# Reshaping a nanobody against a Treponema protein

A tyrosine in one of the target's loops is the landmark of this site, with several residues of the starting nanobody gathered around it. The target is a putative Se/S carrier protein-like domain-containing protein from Treponema, possibly just one domain of it.

Target sequence: MNNEYLITFHTHFQALTCMRILEKNGLVKNGSVVIKLIPVPREVSSSCGTAVRLNLKKDIVFDKNYFNEIERDEFFKLGEDGKYIPV

Starting nanobody (VHH): QVQLVESGGGLVQAGDSLTLSCAASGRTSSINNMGWFRQHPGKEREFVASINLIVGLLYYADSVKGRFTISRDDVKNMVYLQMNSLKPEDTAVYYCAARLSRDPLDRPETVDYWGQGTQVTVSS

Folding the sequences together gives this model.
């Protein structure tokens, strides 16, 4: 099962701030959640931008409703067909 | 100091649902993780579920995944454990737990604060 999420941002500074906060999280530090700063995929937006990609081990669940401390734009989940679906 | 108070335990039949609640009070702004552990008779406390309060990462033991859901009400400083499709092997004392550091709340020795526990008994 694909357990990948994408977070988009209004500014590059927001994306960097998100990365800094996530890097301190214990599940990220121990490798259970892998994060990467990437260009926003074209299928998500035609505009240039920066996103954070999260890849989670099967025991980890991401819930955007508790993602309250970090300014961002939208959340996407990678679907079974390889396309990002808004969540 | 942090105080954790569980509620919602009881006696139910196999297949039933039950919701546990945990109220956190005191210096709660320092808590990075909250979760649930359980202790079967004669056994050590074992991990059930946890939620990271900063970034919305949730973690479940394999034995409860798909049946139990951890959730939080940020305004009330409440953490919940929704238990569905209960089995007799879920019978245990359930403890609310909190960890101050950003490291995972996944073993009893990682817990900074424990609640008093609430009994859940599932009859066949």
């Amino acid at each position: 099962m694909n357990n990948e999420y994408l977070i988009t941002f209004h500014t590059h500074f927001q994306a960097l701030t998100c990365m800094r906060i996530l890097e301190k999280n214990g599940l990220v530090k121990n490798g259970s959640v892998v994060i990467k700063l990437i260009p926003v995929p074209r299928e998500v937006s035609s505009s240039c931008g920066t996103a954070v990609r999260l890849n989670l081990k099967k025991d980890i669940v991401f819930d955007k409703n508790y993602f309250n401390e970090i300014e961002r734009d939208e959340f996407f989940k990678l679907g079974e067909d390889g396309k990002y679906i808004p969540v | 100091q942090v105080q954790l108070v569980e509620s919602g335990g009881g006696l139910v039949q196999a297949g039933d649902s039950l919701t546990l609640s945990c109220a956190a009070s005191g210096r709660t702004s320092s808590i990075n993780n909250m979760g649930w552990f359980r202790q079967h008779p004669g056994k050590e406390r074992e991990f059930v579920a946890s939620i990271n309060l900063i970034v919305g990462l949730l973690y479940y033991a394999d034995s409860v995944k798909g049946r139990f859901t951890i959730s939080r009400d940020d305004v009330k400083n409440m953490v919940y454990l929704q238990m569905n499709s209960l089995k007799p092997e879920d019978t245990a004392v359930y403890y609310c737990a909190a960890r101050l550091s950003r490291d995972p709340l996944d073993r009893p020795e990682t817990v900074d604060y424990w609640g008093q526990g609430t009994q859940v008994t599932v009859s066949s």

The structures here are computed, and every effect on binding is a judgment drawn from a predicted interface, with nothing measured. Numbering runs sequentially along each chain and follows no antibody scheme.

That tyrosine, the target's Y66, meets the binder's I51, G56 and R72. The binder's CDR2 also runs along the target's strand at I60 and V61, while CDR3 reaches a helix around K24 to K29. Each step is compared with the working design, the best one so far.

## L to T at position 58

What follows when threonine replaces this CDR2 leucine? The modelled interaction gets weaker. The binder's L58 shares a backbone hydrogen bond with the target's V61 and rests against it. The variant has no reliable pose, but a shorter, polar side chain plausibly covers that valine less well.

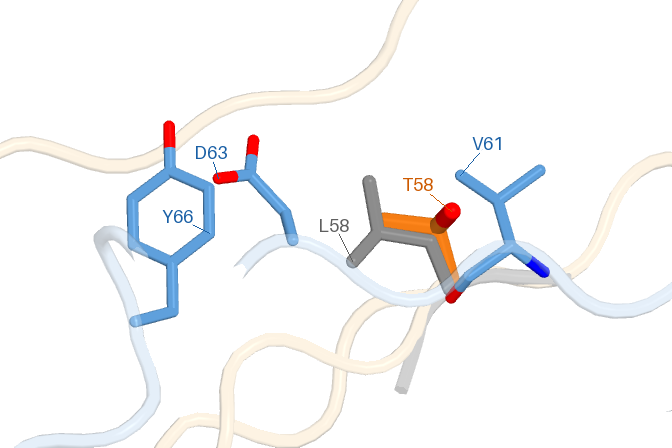
L to T at position 58, overlaid on the earlier pose, with the old side chain gray, the new one orange and the target's V61, D63 and Y66 blue. These views use one predicted model apiece and draw its polar contacts as dashes; some don't hold up in repeat predictions, and the text doesn't count them.

## L to S at position 58

How does serine fare in the same place? It is also expected to reduce affinity, and again the binder cannot be placed with confidence. Both residues could in principle keep the backbone bond to the target's V61, which suggests that leucine's nonpolar bulk matters. L58 stays.

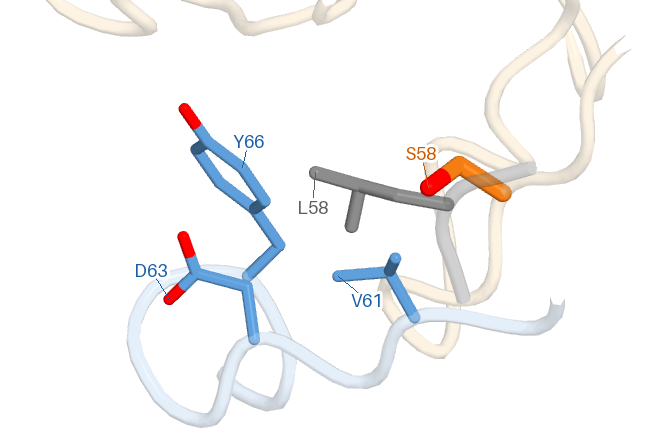
L to S at position 58, near the target's V61, D63 and Y66.

## R to I at position 102

What does isoleucine do here in CDR3? The substitution is predicted to destabilize the complex. The binder's R102 lies against the target's K24 and forms a backbone hydrogen bond with G26. A purely nonpolar side chain may suit this polar spot poorly, though there is no trustworthy pose to check.

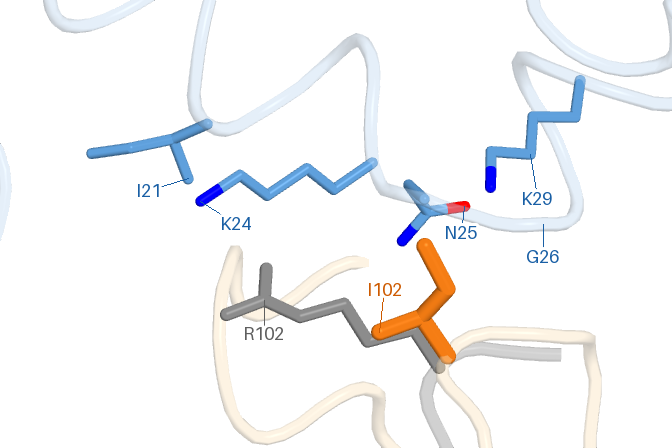
R to I at position 102, with the target's K24, N25, G26 and K29.

## I to R at position 54 and Y to K at position 59

What happens with these positive charges in CDR2? The modelled interaction gets much stronger, and the pair enters the working design. The binder's R54 touches the target's E69, as isoleucine did, and adds a backbone hydrogen bond with N68. K59 keeps tyrosine's contacts with the target's D59 and I60 and adds a salt bridge to D59.

Elsewhere, a like-charge encounter between the binder's D62 and the target's D59 disappears, as does the salt bridge from the binder's D103 to the target's K29. Positive residues plausibly complement this acidic stretch, but the credit belongs to the pair.

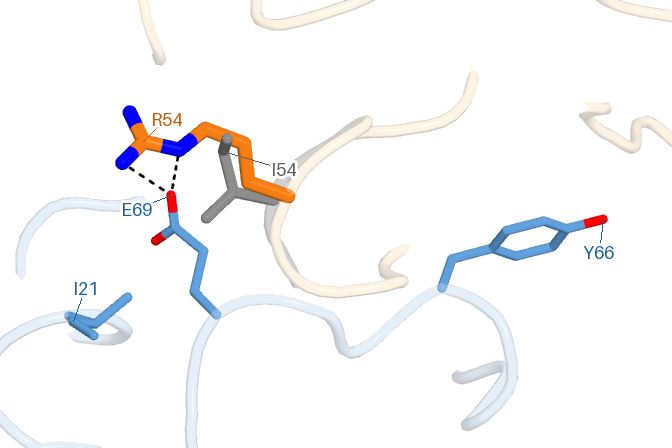
I to R at position 54, with the target's I21, Y66 and E69.

## R to Y at position 102

How does an aromatic ring compare with arginine? Tyrosine is expected to reduce affinity, so R102 remains. The backbone bond to the target's G26 survives, but the contact with K24 is lost. The stiff ring may be unable to follow that lysine as a flexible arginine does.

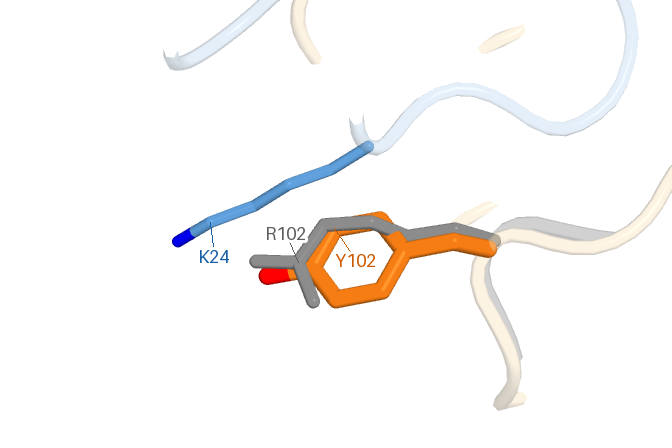
R to Y at position 102, beside the target's K24.

## P to K at position 104

What comes of lysine in place of this CDR3 proline? The modelled interaction gets far weaker, and no dependable pose emerges. The binder's P104 sits on the target's G26 and L27. A long, charged side chain is probably a poor match for that small nonpolar patch.

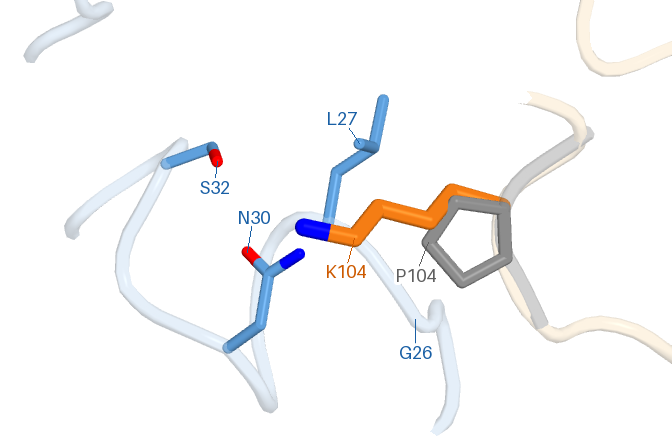
P to K at position 104, overlaid on the earlier pose, with the target's G26, L27, N30 and S32.

## P to V at position 104

And what of valine? It is predicted to stabilize the complex and is carried forward. V104 covers the target's G26 and L27 just as proline did. Meanwhile, the binder's D103 regains its salt bridge with K29, R54 adds a backbone hydrogen bond with E69, and K65 touches the target's D59. Valine remains compact and nonpolar, and removing proline's ring may let the loop settle better.

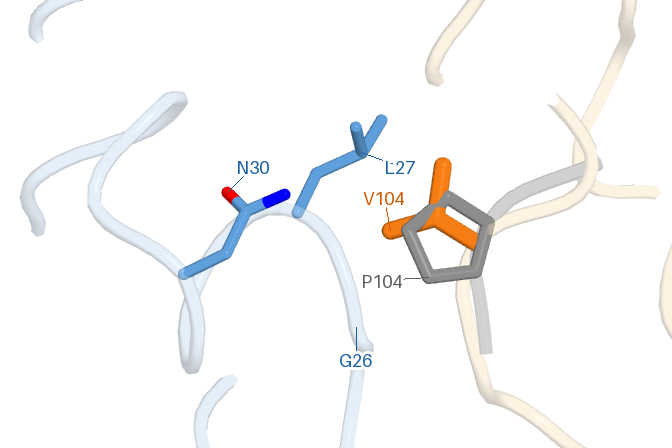
P to V at position 104, with the target's G26, L27 and N30.

## L to P at position 53 and L to Y at position 57

How does CDR2 respond to these substitutions together? They are expected to reduce affinity sharply, and both are dropped. The binder's L53 only grazes the target's Y66, whereas L57 nestles among L27, V33 and F62. Proline could distort the loop, or tyrosine could crowd that hydrophobic cluster. With paired changes and no credible pose, the cause stays open.

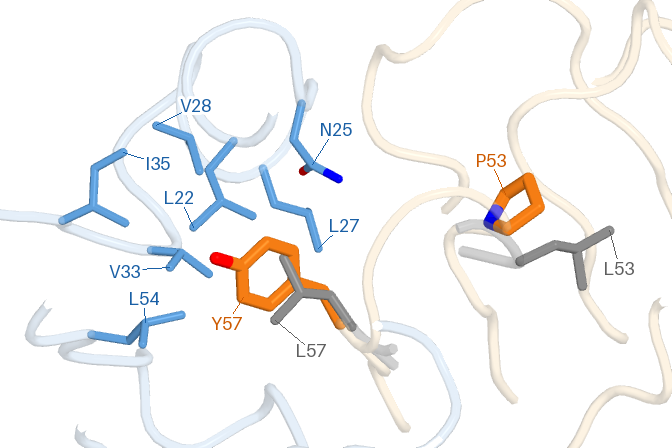
L to P at position 53 and L to Y at position 57, with target residues including L22, N25, L27 and V33.

## G to Y at position 56

What is the effect of giving this glycine an aromatic side chain? It is predicted to destabilize the complex severely. The binder's G56 makes backbone hydrogen bonds with the target's D63 and Y66, a close approach that probably leaves little room for a ring. The variant's placement is too uncertain to read, and glycine stays.

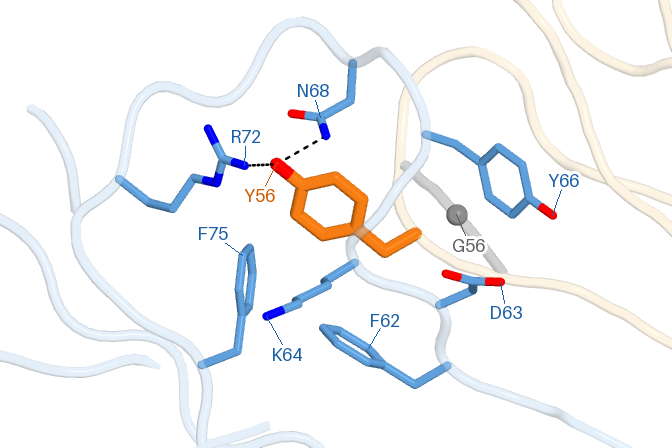
G to Y at position 56, with target residues including F62, D63, Y66 and N68.

## L to G at position 53

What happens when this leucine's side chain is removed? The modelled interaction gets stronger, and G53 joins the working design. Glycine hardly contacts the target, brushing N25 where leucine brushed Y66.

The larger changes are nearby. The binder's N52 now hydrogen-bonds to the backbone of the target's N25 and leans on L27, while L58 reaches D63. In exchange, the binder's I51, R54 and L57 lose their packing against the target's Y66, E69 and F62, respectively. Glycine's flexibility may let CDR2 reseat itself.

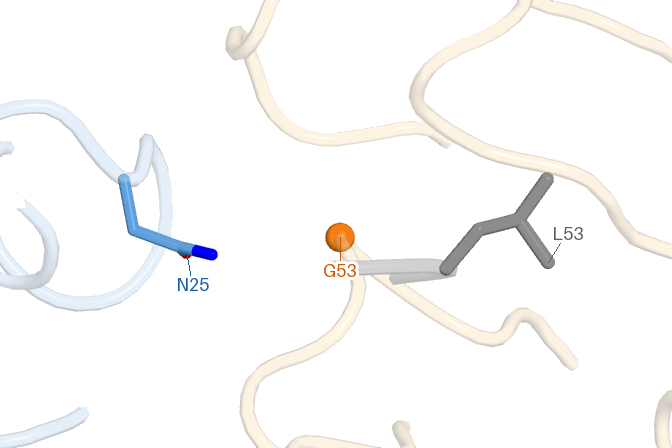
L to G at position 53, with the old binder overlaid on the new pose near the target's N25.

## R to I at position 54

What does restoring the original isoleucine do? It is expected to reduce affinity, so arginine is retained. I54 rests against the target's N68 and E69 and keeps the backbone bond with N68, but loses the one with E69. Since only this residue changes, arginine is favored over isoleucine in the present setting, perhaps because branching close to the backbone hinders the loop's fit.

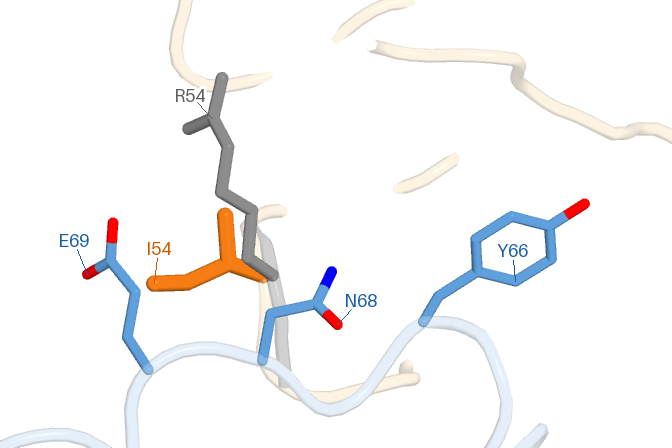
R to I at position 54, with the target's Y66, N68 and E69.

## V to L at position 55

How does a slightly longer nonpolar side chain fare? The modelled interaction is about the same, and V55 stays. Leucine keeps valine's contacts with the target's L22 and F67 and extends to I21, E69 and I70. However, the backbone bond with Y66 goes, the binder's L57 leaves the target's L27, and R72 stops packing against Y66. The gains and losses appear to cancel.

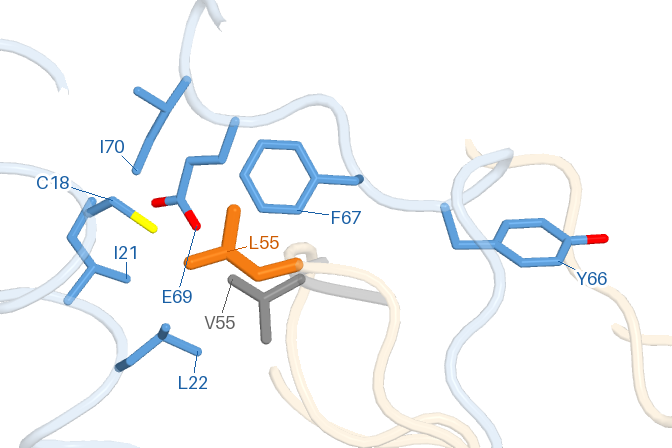
V to L at position 55, with target residues including I21, L22, F67 and I70.

## R to F at position 54 and R to T at position 102

What follows from exchanging both arginines? Expected affinity is essentially unchanged, and the working design stands. The binder's F54 keeps the backbone bond with the target's N68 and lies against E69 instead of bonding to it. T102 keeps the backbone bond with G26 and hydrogen-bonds to the backbone of K24. Neither positive charge seems indispensable, although one substitution could be masking the other.

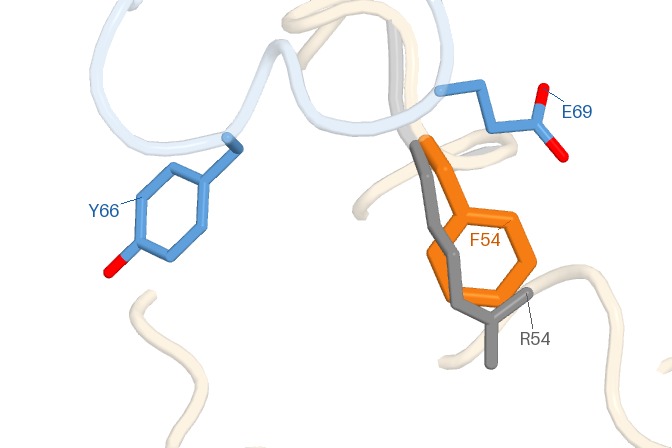
R to F at position 54, with the target's Y66 and E69.

## R to E at position 102 and V to F at position 104

How do an acid and a ring fare together in CDR3? The pair is predicted to destabilize the complex and is set aside. The binder's E102 still touches the target's K24 and F104 still touches L27, but both lose hold of G26.

CDR2 changes too. The binder's N52 loses the target's N25 and L27, and R54 loses its backbone bond with E69. New contacts from I51 to Y66 and from G53 to N68 apparently do not compensate. Either substitution could be responsible.

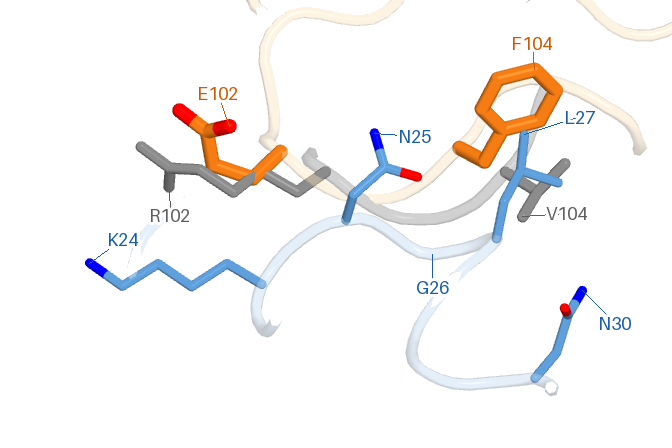
R to E at position 102 and V to F at position 104, with target residues including K24, G26 and L27.

## R to K at position 54

How does lysine compare with arginine here? Predicted stability barely moves, and R54 is kept. K54 preserves the backbone hydrogen bonds with the target's N68 and E69, suggesting that either long, flexible side chain permits the same loop shape.

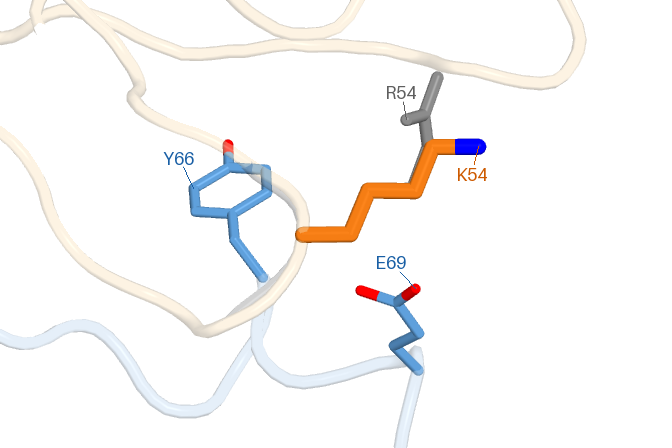
R to K at position 54, with the target's Y66 and E69.

## G to H at position 56

What does histidine do in place of this glycine? The modelled interaction gets far weaker, and G56 remains. H56 presses against the target's Y66 but forfeits the backbone bonds with D63 and Y66. The binder's R54 and V55 lose their backbone bonds too, gaining a salt bridge to E69 and a contact with I70, respectively. Like tyrosine, histidine probably pries the main chains apart.

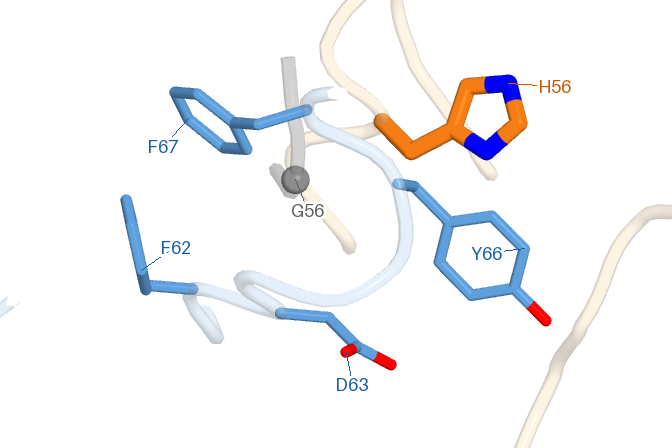
G to H at position 56, with the target's F62, D63, Y66 and F67.

## The resulting design

The best design overall carries L to G at position 53, I to R at position 54, Y to K at position 59 and P to V at position 104. Its interface is predicted with confidence, and its modelled interaction is much stronger than the starting nanobody's.

Final sequence: QVQLVESGGGLVQAGDSLTLSCAASGRTSSINNMGWFRQHPGKEREFVASINGRVGLLKYADSVKGRFTISRDDVKNMVYLQMNSLKPEDTAVYYCAARLSRDVLDRPETVDYWGQGTQVTVSS

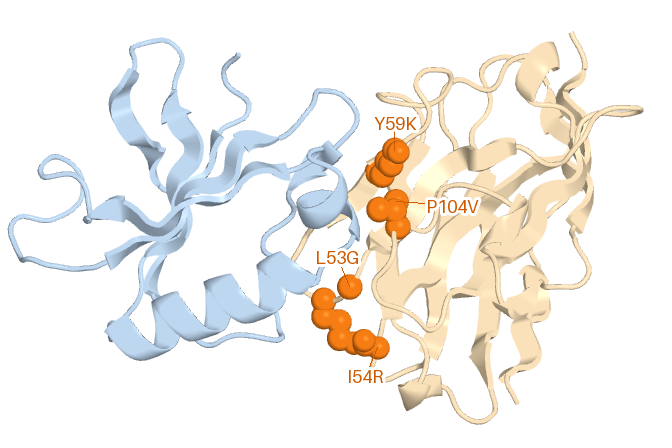
The whole final complex, with the target pale blue, the binder pale orange and the side chains that differ from the start as orange spheres.

## What this target wants from a binder

The predictions favor a binder whose positions 54 to 60 lay their backbone along the target between D59 and E69. This arrangement works best with glycine at 56, and it benefits from glycine at 53. Binder position 54 takes arginine or lysine. Lysine at 59 pairs with the target's D59, though its benefit is never tested alone.

Nonpolar side chains fill in around those bonds: valine or leucine at 55 against the target's L22 and F67, leucine at 57 against L27 and V33, and leucine at 58 against V61. In CDR3, the predictions favor arginine at 102, with threonine a possible alternative, and compact valine at 104 over the target's G26 and L27. The binder's D103 pairs with the target's K29.

The predictions argue most strongly against rings at 56 and lysine at 104. They also disfavor small polar residues at 58, isoleucine at 54, and isoleucine or tyrosine at 102. Proline at 53 with tyrosine at 57, and glutamate at 102 with phenylalanine at 104, are disfavored as pairs.